The target was an N-acetyltransferase.

Target sequence: MMGDRDAVVVRQIVELPDQLDQLLLEAEAEGFEMISVLQDEWRSGANRFERPGEILALATIDGEVAGIGGTTQDFMDSGWLRMRRFYVRPAYRRLGVGRQIALFVLEHAKAFDRPIVLYTAGPEAEAFWPTIGFIPIERDNTTHIFRGKQ

Starting minibinder sequence: MSEDEEPVLMITYTFRDEKTGEIDFQGFIFANKKLGLPIKLIILRNGKLKTIEVKSIEEGEEILEKLR

Backbone model:
């Protein structure tokens, strides 16, 4: 039977998983800081994704961590939300994991009727975000915005 | 406060063409019981998203099986 479940599950997490160390190691090996910053801000209490509209999501494939991502309050405008902390493990790329996390987070954030912004680069990401309602915008530290019902 | 909150999750189903192995369509079942939102089935086919409210995860799965 084709069409088997991908075994990709994206869910909210309210505690950092033990497997975050794997993401940290891999992200640092690629020169990325988003996982170390996530960990530092969680531990200090500066950001635990607890404000209205915020969520942190974890993607697993067959029980193994594949990626992470979330929304935070926007650091430029506290009335807005921002897509932050996205990382997909190299072994799980080209499987749509990043898009699935983004869709999950957006569906949650949409319920709060606030502008949602992001910064992204690269042709694949730039092609993806408009398919779910994001549009380009000129704003510091921002490339795209989702306005929802506004 | 740590809540035993209703789950917020998404389950993804991928349906492939048997001859080519290419993705024909995907279904995403989104449940946000924390906010009391209706369960949504989101279908991605030919680069287009379609959203349907469903009563349960099982209903979403049934709709996807009928699309294959």
């Amino acid at each position: 039977m084709m069409g088997d479940r991908d075994a990709v599950v994206v869910r909210q997490i309210v505690e950092l998983p033990d497997q975050l160390d794997q993401l940290l190691l891999e992200a640092e090996a690629e020169g990325f800081e988003m996982i170390s910053v996530l960990q530092d801000e969680w531990r200090s209490g500066a950001n635990r994704f607890e404000r209205p509209g915020e969520i942190l999501a974890l993607a697993t494939i067959d029980g193994e961590v594949a990626g992470i991502g979330g929304t935070t309050q926007d650091f430029m405008d506290s009335g807005w939300l921002r897509m932050r902390r996205f990382y997909v493990r190299p072994a799980y790329r080209r499987l749509g994991v990043g898009r699935q996390i983004a869709l999950f987070v957006l569906e949650h954030a949409k319920a709060f009727d606030r502008p949602i912004v992001l910064y992204t680069a690269g042709p694949e990401a730039e092609a993806f975000w408009p398919t779910i309602g994001f549009i380009p915008i000129e704003r510091d530290n921002t490339t795209h915005i989702f306005r929802g019902k506004q | 406060m740590s809540e035993d909150e209703e789950p917020v999750l998404m389950i993804t189903y991928t349906f492939r063409d048997e001859k080519t192995g290419e993705i024909d369509f995907q279904g995403f079942i989104f449940a946000n019981k924390k906010l009391g939102l209706p369960i949504k089935l989101i279908i991605l086919r030919n680069g287009k998203l379609k959203t349907i409210e469903v009563k349960s995860i099982e209903e979403g799965e049934e709709i996807l099986e009928k699309l294959r």

All structures were computer models, and the effects on binding were predicted from them rather than measured.

## Candidate 1: positions 5, 10 and 11

Three changes were made to the starting binder: glutamate 5 to glycine, methionine 10 to phenylalanine and isoleucine 11 to leucine. Glu5, in a loop, had no stable target contact. In the first strand, Met10 paired its backbone with target Val10 and packed against target Val10, Gln100, Leu103 and Phe104, while Ile11 rested on target Arg5.

Predicted affinity was lower, and the starting design remained the incumbent. The candidate could not be placed reliably on the target. A rigid ring may have fitted poorly where flexible methionine lay between the target's strand and helix, although the other changes could have contributed.

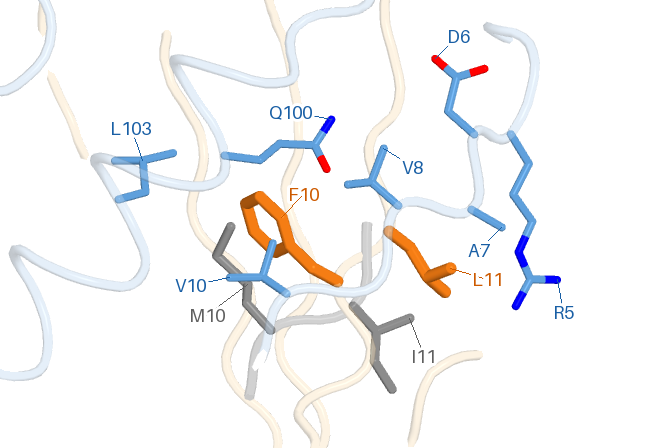
Methionine 10 to phenylalanine and isoleucine 11 to leucine, with old side chains in gray, new ones in orange and target residues, including Arg5, Val10 and Gln100, in blue. Here and below, any dashes link polar atoms that lie close in one sampled model; the description keeps to bonds found in a majority of the models.

## Candidate 2: positions 11 and 42

This candidate combined isoleucine 11 to methionine with isoleucine 42 to leucine. Ile11 had contacted target Arg5, and Ile42, in the third strand, had lain against target Glu107.

The pair gave lower predicted affinity and was dropped. No dependable binding arrangement emerged. Both changes removed a beta-branched side chain, a type that favors strands, so the binder's sheet may have been less well supported.

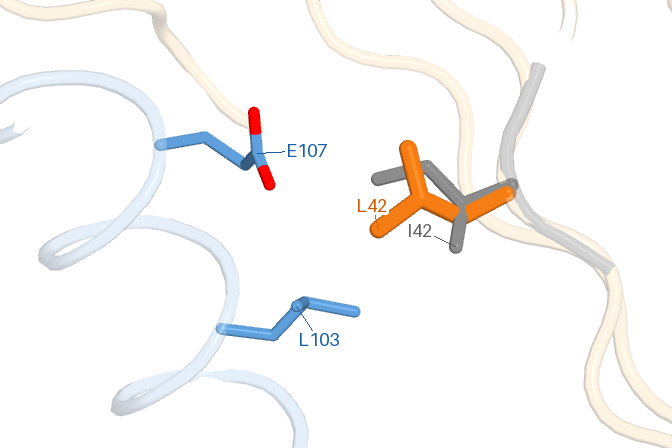
Isoleucine 42 to leucine, overlaid on the incumbent's pose beside target Leu103 and Glu107.

## Candidate 3: positions 35 and 68

Two binder loop residues were changed, leucine 35 to glycine and arginine 68 to lysine. They had touched target Phe112 and Met1, respectively.

Predicted affinity was lower than the incumbent's, and neither change was kept. The modelled complex was too uncertain to assign contacts. Glycine plausibly cost a hydrophobic contact with target Phe112 and loosened the loop, but its effect was not isolated.

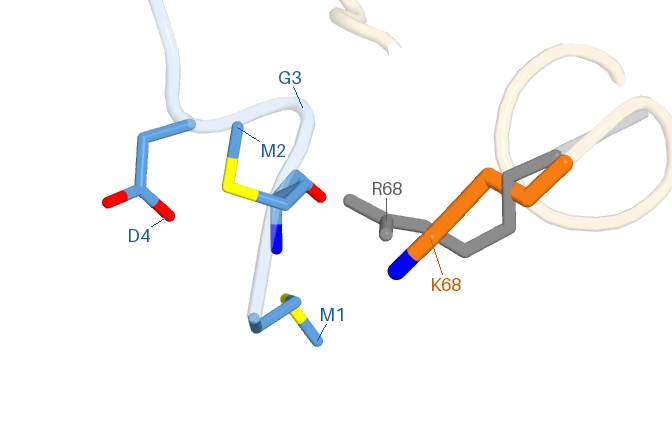
Arginine 68 to lysine, overlaid on the incumbent's pose near target Met1, Met2, Gly3 and Asp4.

## Candidate 4: position 12

The only change was threonine 12 to isoleucine, in the binder's first strand. Thr12 had formed a backbone hydrogen bond with target Asp6, and had both hydrogen-bonded to and packed against target Gln100.

Predicted affinity was higher, and this candidate became the incumbent. Ile12 paired its backbone with target Val8 instead and packed against target Val8 and Gln100. Binder Tyr13 gained contacts with target Met2 and Ala7, whereas binder Met10 lost its packing on target Val10 and Gln100, and binder Thr14 lost its hydrogen bond to target Asp6. Isoleucine retains threonine's branching but is wholly nonpolar, which probably suited the neighboring target valine and settled the paired strands.

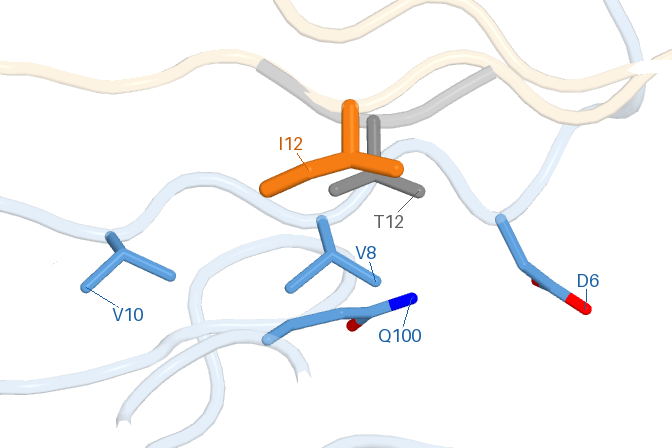
Threonine 12 to isoleucine, with target Asp6, Val8, Val10 and Gln100.

## Candidate 5: positions 6, 35 and 42

The changes were glutamate 6 to aspartate, leucine 35 to phenylalanine and isoleucine 42 to valine. In the incumbent, Glu6 grazed target Arg11, Leu35 lay against target His108 and Phe112, and Ile42 met target Glu107.

The candidate was discarded with much lower predicted affinity. Its position on the target was unresolved. Crowding by the larger ring at 35 or lost packing from the shorter side chain at 42 could each have played a part.

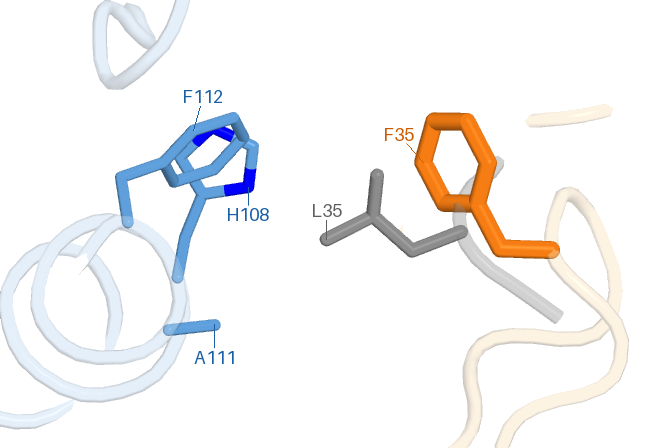
Leucine 35 to phenylalanine, beside target His108, Ala111 and Phe112.

## Candidate 6: positions 7, 13 and 26

This candidate carried proline 7 to glutamate, tyrosine 13 to arginine and glutamine 26 to glutamate. Tyr13 had packed against target Met2 and Ala7, while Pro7 and Gln26 had only brushed target Gln12 and Gln100, respectively.

Together they gave higher predicted affinity, and all three were carried forward. Glu26, in the binder's second strand, formed a salt bridge with target Arg99 and a hydrogen bond to target Gln100. Binder Glu7 remained marginal at target Gln12, and Arg13 only skimmed target Asp4 and Ala7. A contact between binder Glu61 and target Met2 was lost. The new charge pair was the likeliest source of the gain, though this candidate alone could not establish that.

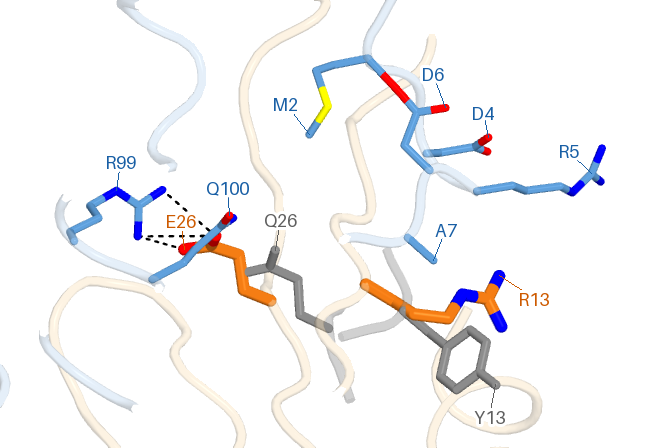
Tyrosine 13 to arginine and glutamine 26 to glutamate, with target residues including Met2, Asp4, Ala7, Arg99 and Gln100.

## Candidate 7: position 26

Glutamate 26 to alanine was tested alone. The binder's glutamate had held the salt bridge to target Arg99 and the hydrogen bond to target Gln100.

Predicted affinity was much lower, so Glu26 stayed. No reliable complex was obtained. Alanine's methyl group can make neither interaction, and the result supported the inference that the carboxylate anchored the binder to this polar part of the target helix.

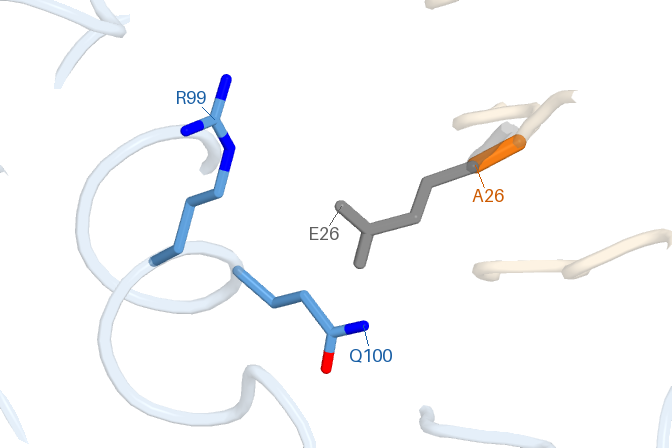
Glutamate 26 to alanine, opposite target Arg99 and Gln100.

## Candidate 8: positions 28 and 31

The binder's second strand received phenylalanine 28 to histidine and alanine 31 to valine. Phe28 had rested on target Leu103, and Ala31 had no persistent target contact.

Much higher predicted affinity made this the new incumbent. His28 still packed against target Leu103, and Val31 also lacked a lasting contact. Binder Met10 and Glu26 gained packing on target Gln100. Meanwhile, binder Val8 lost contact with target Ile55, and target His108 lost its hydrogen bond with binder Asn32 and its packing with binder Leu35.

These contacts did not readily explain so large a gain. The smaller, more polar ring may have let the sheet settle around target Gln100, or valine may have stabilized the strand. Neither change was tested separately.

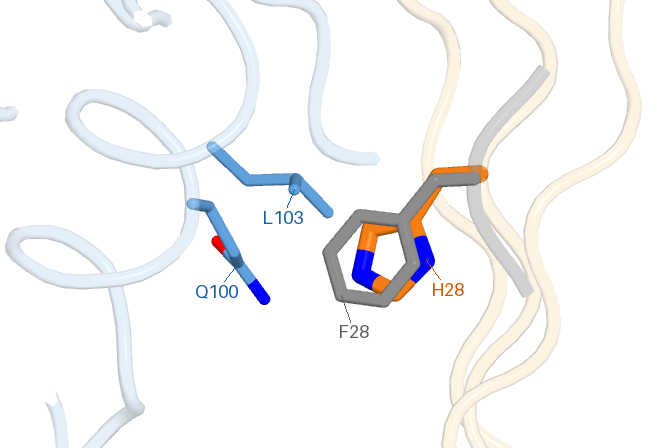
Phenylalanine 28 to histidine, near target Gln100 and Leu103.

## Candidate 9: position 8

The single change was valine 8 to phenylalanine. The binder's Val8 had paired its backbone with target Gln12 and packed against target Gln12 and Phe104.

The incumbent was retained, as predicted affinity was much lower. The model gave no trustworthy placement. The site probably lacked room for an aromatic ring, whose bulk could have pried apart this end of the paired strands.

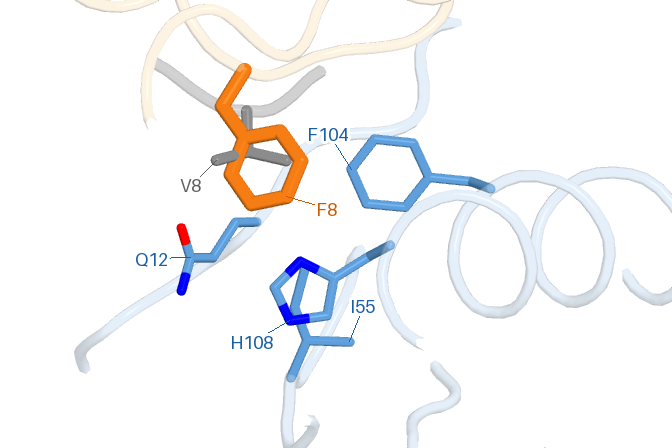
Valine 8 to phenylalanine, among target Gln12, Ile55, Phe104 and His108.

## Candidate 10: positions 12 and 68

Isoleucine 12 to leucine was combined with arginine 68 to proline. Ile12 had shared a backbone hydrogen bond with target Val8 and packed against target Val8 and Gln100. Arg68 had made only glancing contact with target Met1, Gly3 and Asp4.

Predicted affinity was far lower, and both changes were dropped. Leu12 kept the same partners, and Pro68 had no stable contact. Binder Glu26, however, lost its hydrogen bond and packing with target Gln100, and binder Phe30 lost target His108. New contacts linked binder Met10 to target Gln100 through a backbone hydrogen bond, binder Phe15 to target Gly3, and binder Ile42 to target Leu103. Leucine's different shape may have disturbed the arrangement around target Gln100, although an effect of the proline could not be excluded.

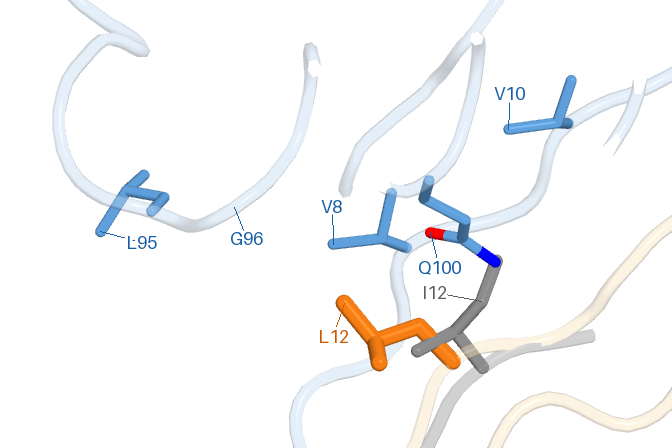
Isoleucine 12 to leucine, with target Val8, Val10, Leu95, Gly96 and Gln100.

## Candidate 11: positions 13 and 30

The changes were arginine 13 to lysine and phenylalanine 30 to arginine. Arg13 had scarcely reached target Asp4, whereas Phe30 had lain across Phe104, Glu107 and His108 of the target helix.

This combination had much lower predicted affinity and was not kept. Its contacts could not be modelled with confidence. Position 30 seemed the likelier cause, since a flexible, charged side chain replaced a ring that had packed against aromatic target residues.

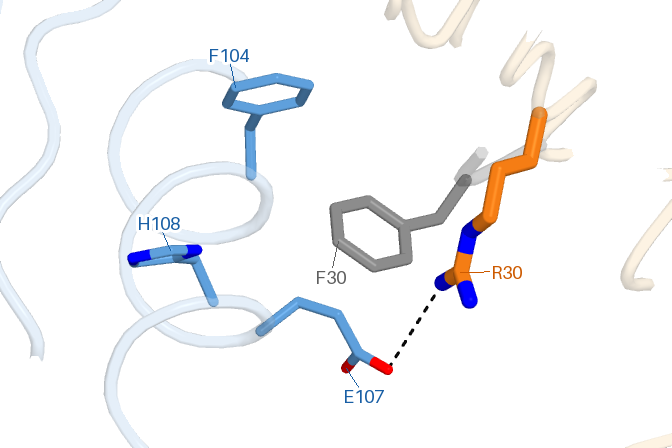
Phenylalanine 30 to arginine, facing target Phe104, Glu107 and His108.

## Candidate 12: positions 28 and 30

This candidate paired histidine 28 to arginine with phenylalanine 30 to methionine. His28 had contacted target Leu103, and Phe30 had covered target Phe104, Glu107 and His108.

Predicted affinity was far lower, leaving the incumbent in place. No well-defined complex resulted. Replacing both rings with flexible chains may have removed a firm surface for the target helix, and the new arginine may have been repelled by target Arg99.

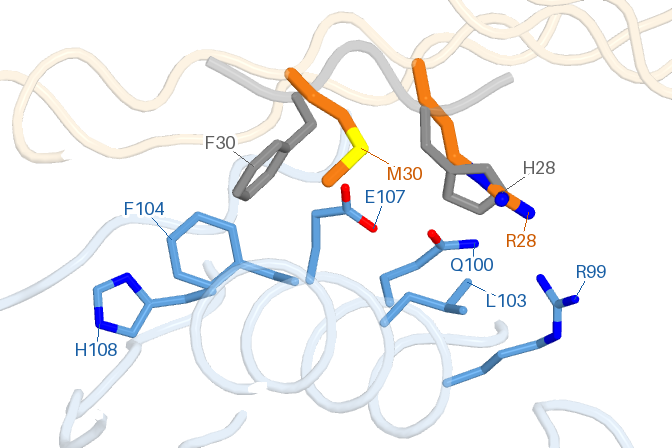
Histidine 28 to arginine and phenylalanine 30 to methionine, with target residues including Arg99, Leu103, Phe104 and His108.

## Candidate 13: position 44

Leucine 44 to tyrosine was introduced in the binder's third strand, where the leucine had lightly touched target Arg99.

The change was rejected with lower predicted affinity. Tyr44 packed against target Arg99, and binder Leu37 and Leu49 gained contacts with target Ala111 and Leu103, respectively, but binder Glu26 lost its packing on target Gln100. The larger ring may have disturbed the neighboring polar anchor enough to outweigh the added contacts.

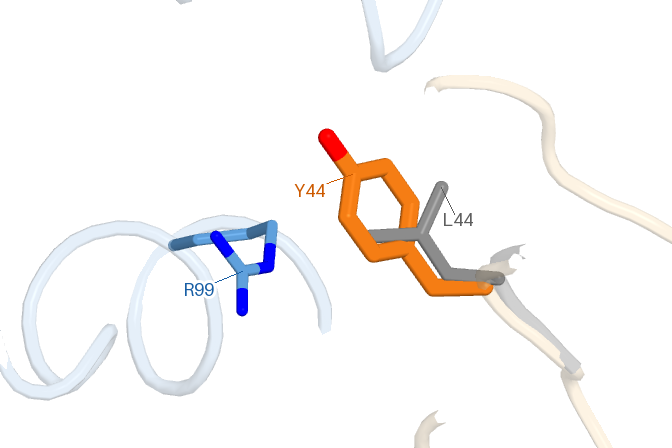
Leucine 44 to tyrosine, beside target Arg99.

## Candidate 14: positions 49 and 68

Leucine 49 to phenylalanine was made together with arginine 68 to histidine. Leu49, in the binder's fourth strand, had packed against target Ile132, and Arg68 had brushed target Met1, Gly3 and Asp4.

Predicted affinity was lower, and the incumbent stood. Phe49 lay on target Leu103 instead of Ile132, His68 made no lasting contact, and binder Glu26 again lost its packing on target Gln100. The ring may have fitted less well than leucine beside target Ile132, though the two changes were not separated.

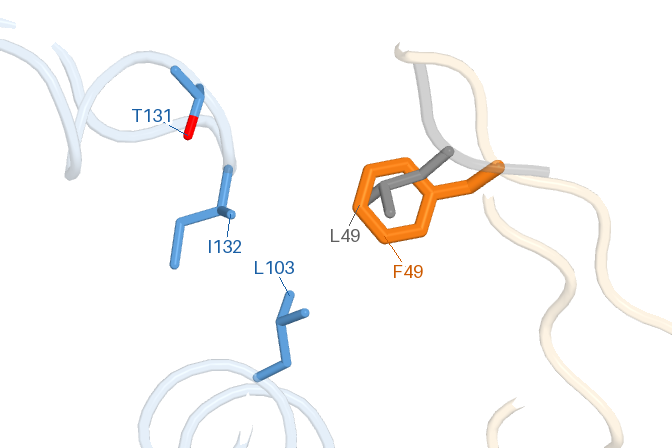
Leucine 49 to phenylalanine, with target Leu103, Thr131 and Ile132.

## Candidate 15: positions 10 and 15

The binder's first strand received methionine 10 to isoleucine and phenylalanine 15 to histidine. Met10 had paired its backbone with target Val10 and packed against target Gln100 and Phe104. Phe15 had grazed target Gly3 and Asp4.

Much lower predicted affinity ruled out the pair. The binder's placement was uncertain. As in candidate 1, the loss was consistent with a need for a long, unbranched side chain at position 10, but both candidates carried other changes.

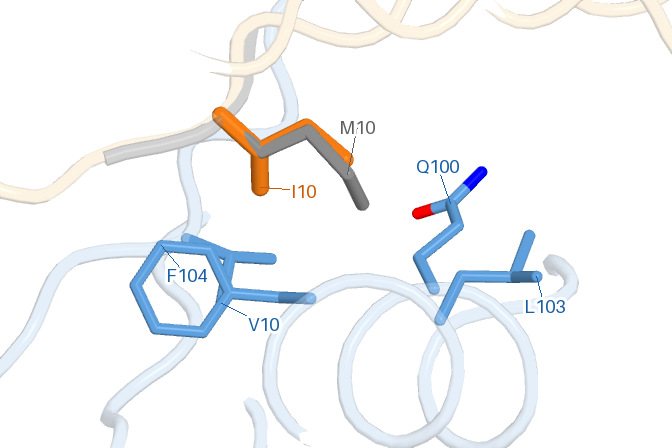
Methionine 10 to isoleucine, among target Val10, Gln100, Leu103 and Phe104.

## Candidate 16: positions 13 and 42

The changes were arginine 13 to lysine and isoleucine 42 to asparagine. Arg13 had been in marginal contact with target Asp4, and Ile42 had packed against target Glu107.

Predicted affinity was much lower, and neither change was adopted. Neither new residue held a stable target contact. Binder Glu26, His28 and Phe30 lost packing on target Gln100, Leu103 and His108, respectively, while binder Asn32 and Leu35 regained their contacts with target His108. This pattern suggested that Ile42 had helped seat the sheet against the helix, although Lys13 also appeared in candidate 11 and may have contributed to both losses.

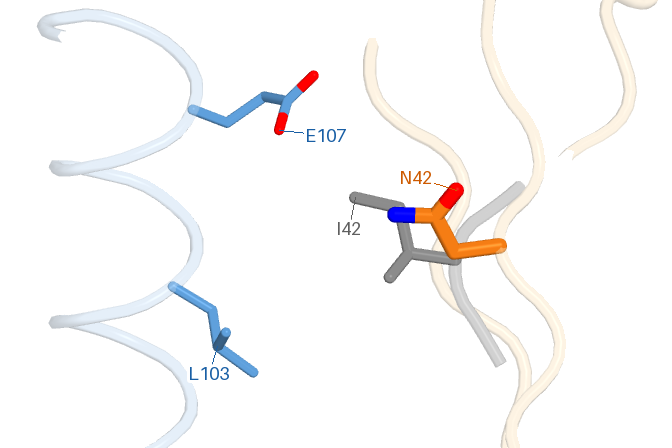
Isoleucine 42 to asparagine, near target Leu103 and Glu107.

## Final design and target preferences

Candidate 8 was the best design, with much higher predicted affinity than the start. It carried proline 7 to glutamate, threonine 12 to isoleucine, tyrosine 13 to arginine, glutamine 26 to glutamate, phenylalanine 28 to histidine and alanine 31 to valine, and its interface was modelled with confidence.

Final sequence: MSEDEEEVLMIIRTFRDEKTGEIDFEGHIFVNKKLGLPIKLIILRNGKLKTIEVKSIEEGEEILEKLR

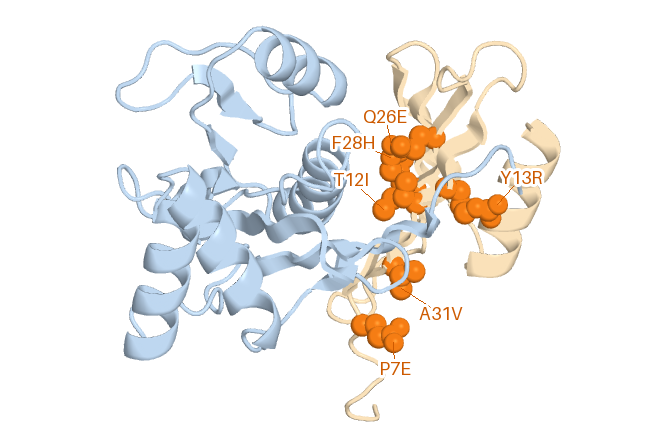
The whole final complex, with the target in pale blue, the binder in pale orange and side chains that differ from the start as orange spheres.

The predictions favored a binder that extended the target's sheet, pairing the backbones of binder positions 8, 10 and 12 with target Gln12, Val10 and Val8. The preferred side chains were nonpolar and specific in shape: compact valine at 8, flexible methionine at 10 and beta-branched isoleucine at 12.

Against the target helix, they favored glutamate at binder position 26 for target Arg99 and Gln100, histidine at 28 on target Leu103 (introduced together with valine at 31), and an aromatic ring at 30 across target Phe104, Glu107 and His108. Around this core, binder Lys40 formed a salt bridge with target Glu107, binder Ile42 packed against the same residue, and binder Leu9, Leu35 and Leu49 met target Arg11, Phe112 and Ile132.

The changes most clearly disfavored by the predictions were removal of the carboxylate at 26 and addition of aromatic bulk at 8 or 44. Replacing binder Met10, Phe30, Leu35 or Ile42 also accompanied lower predicted affinity, even with similar side chains, but that evidence came only from combined changes.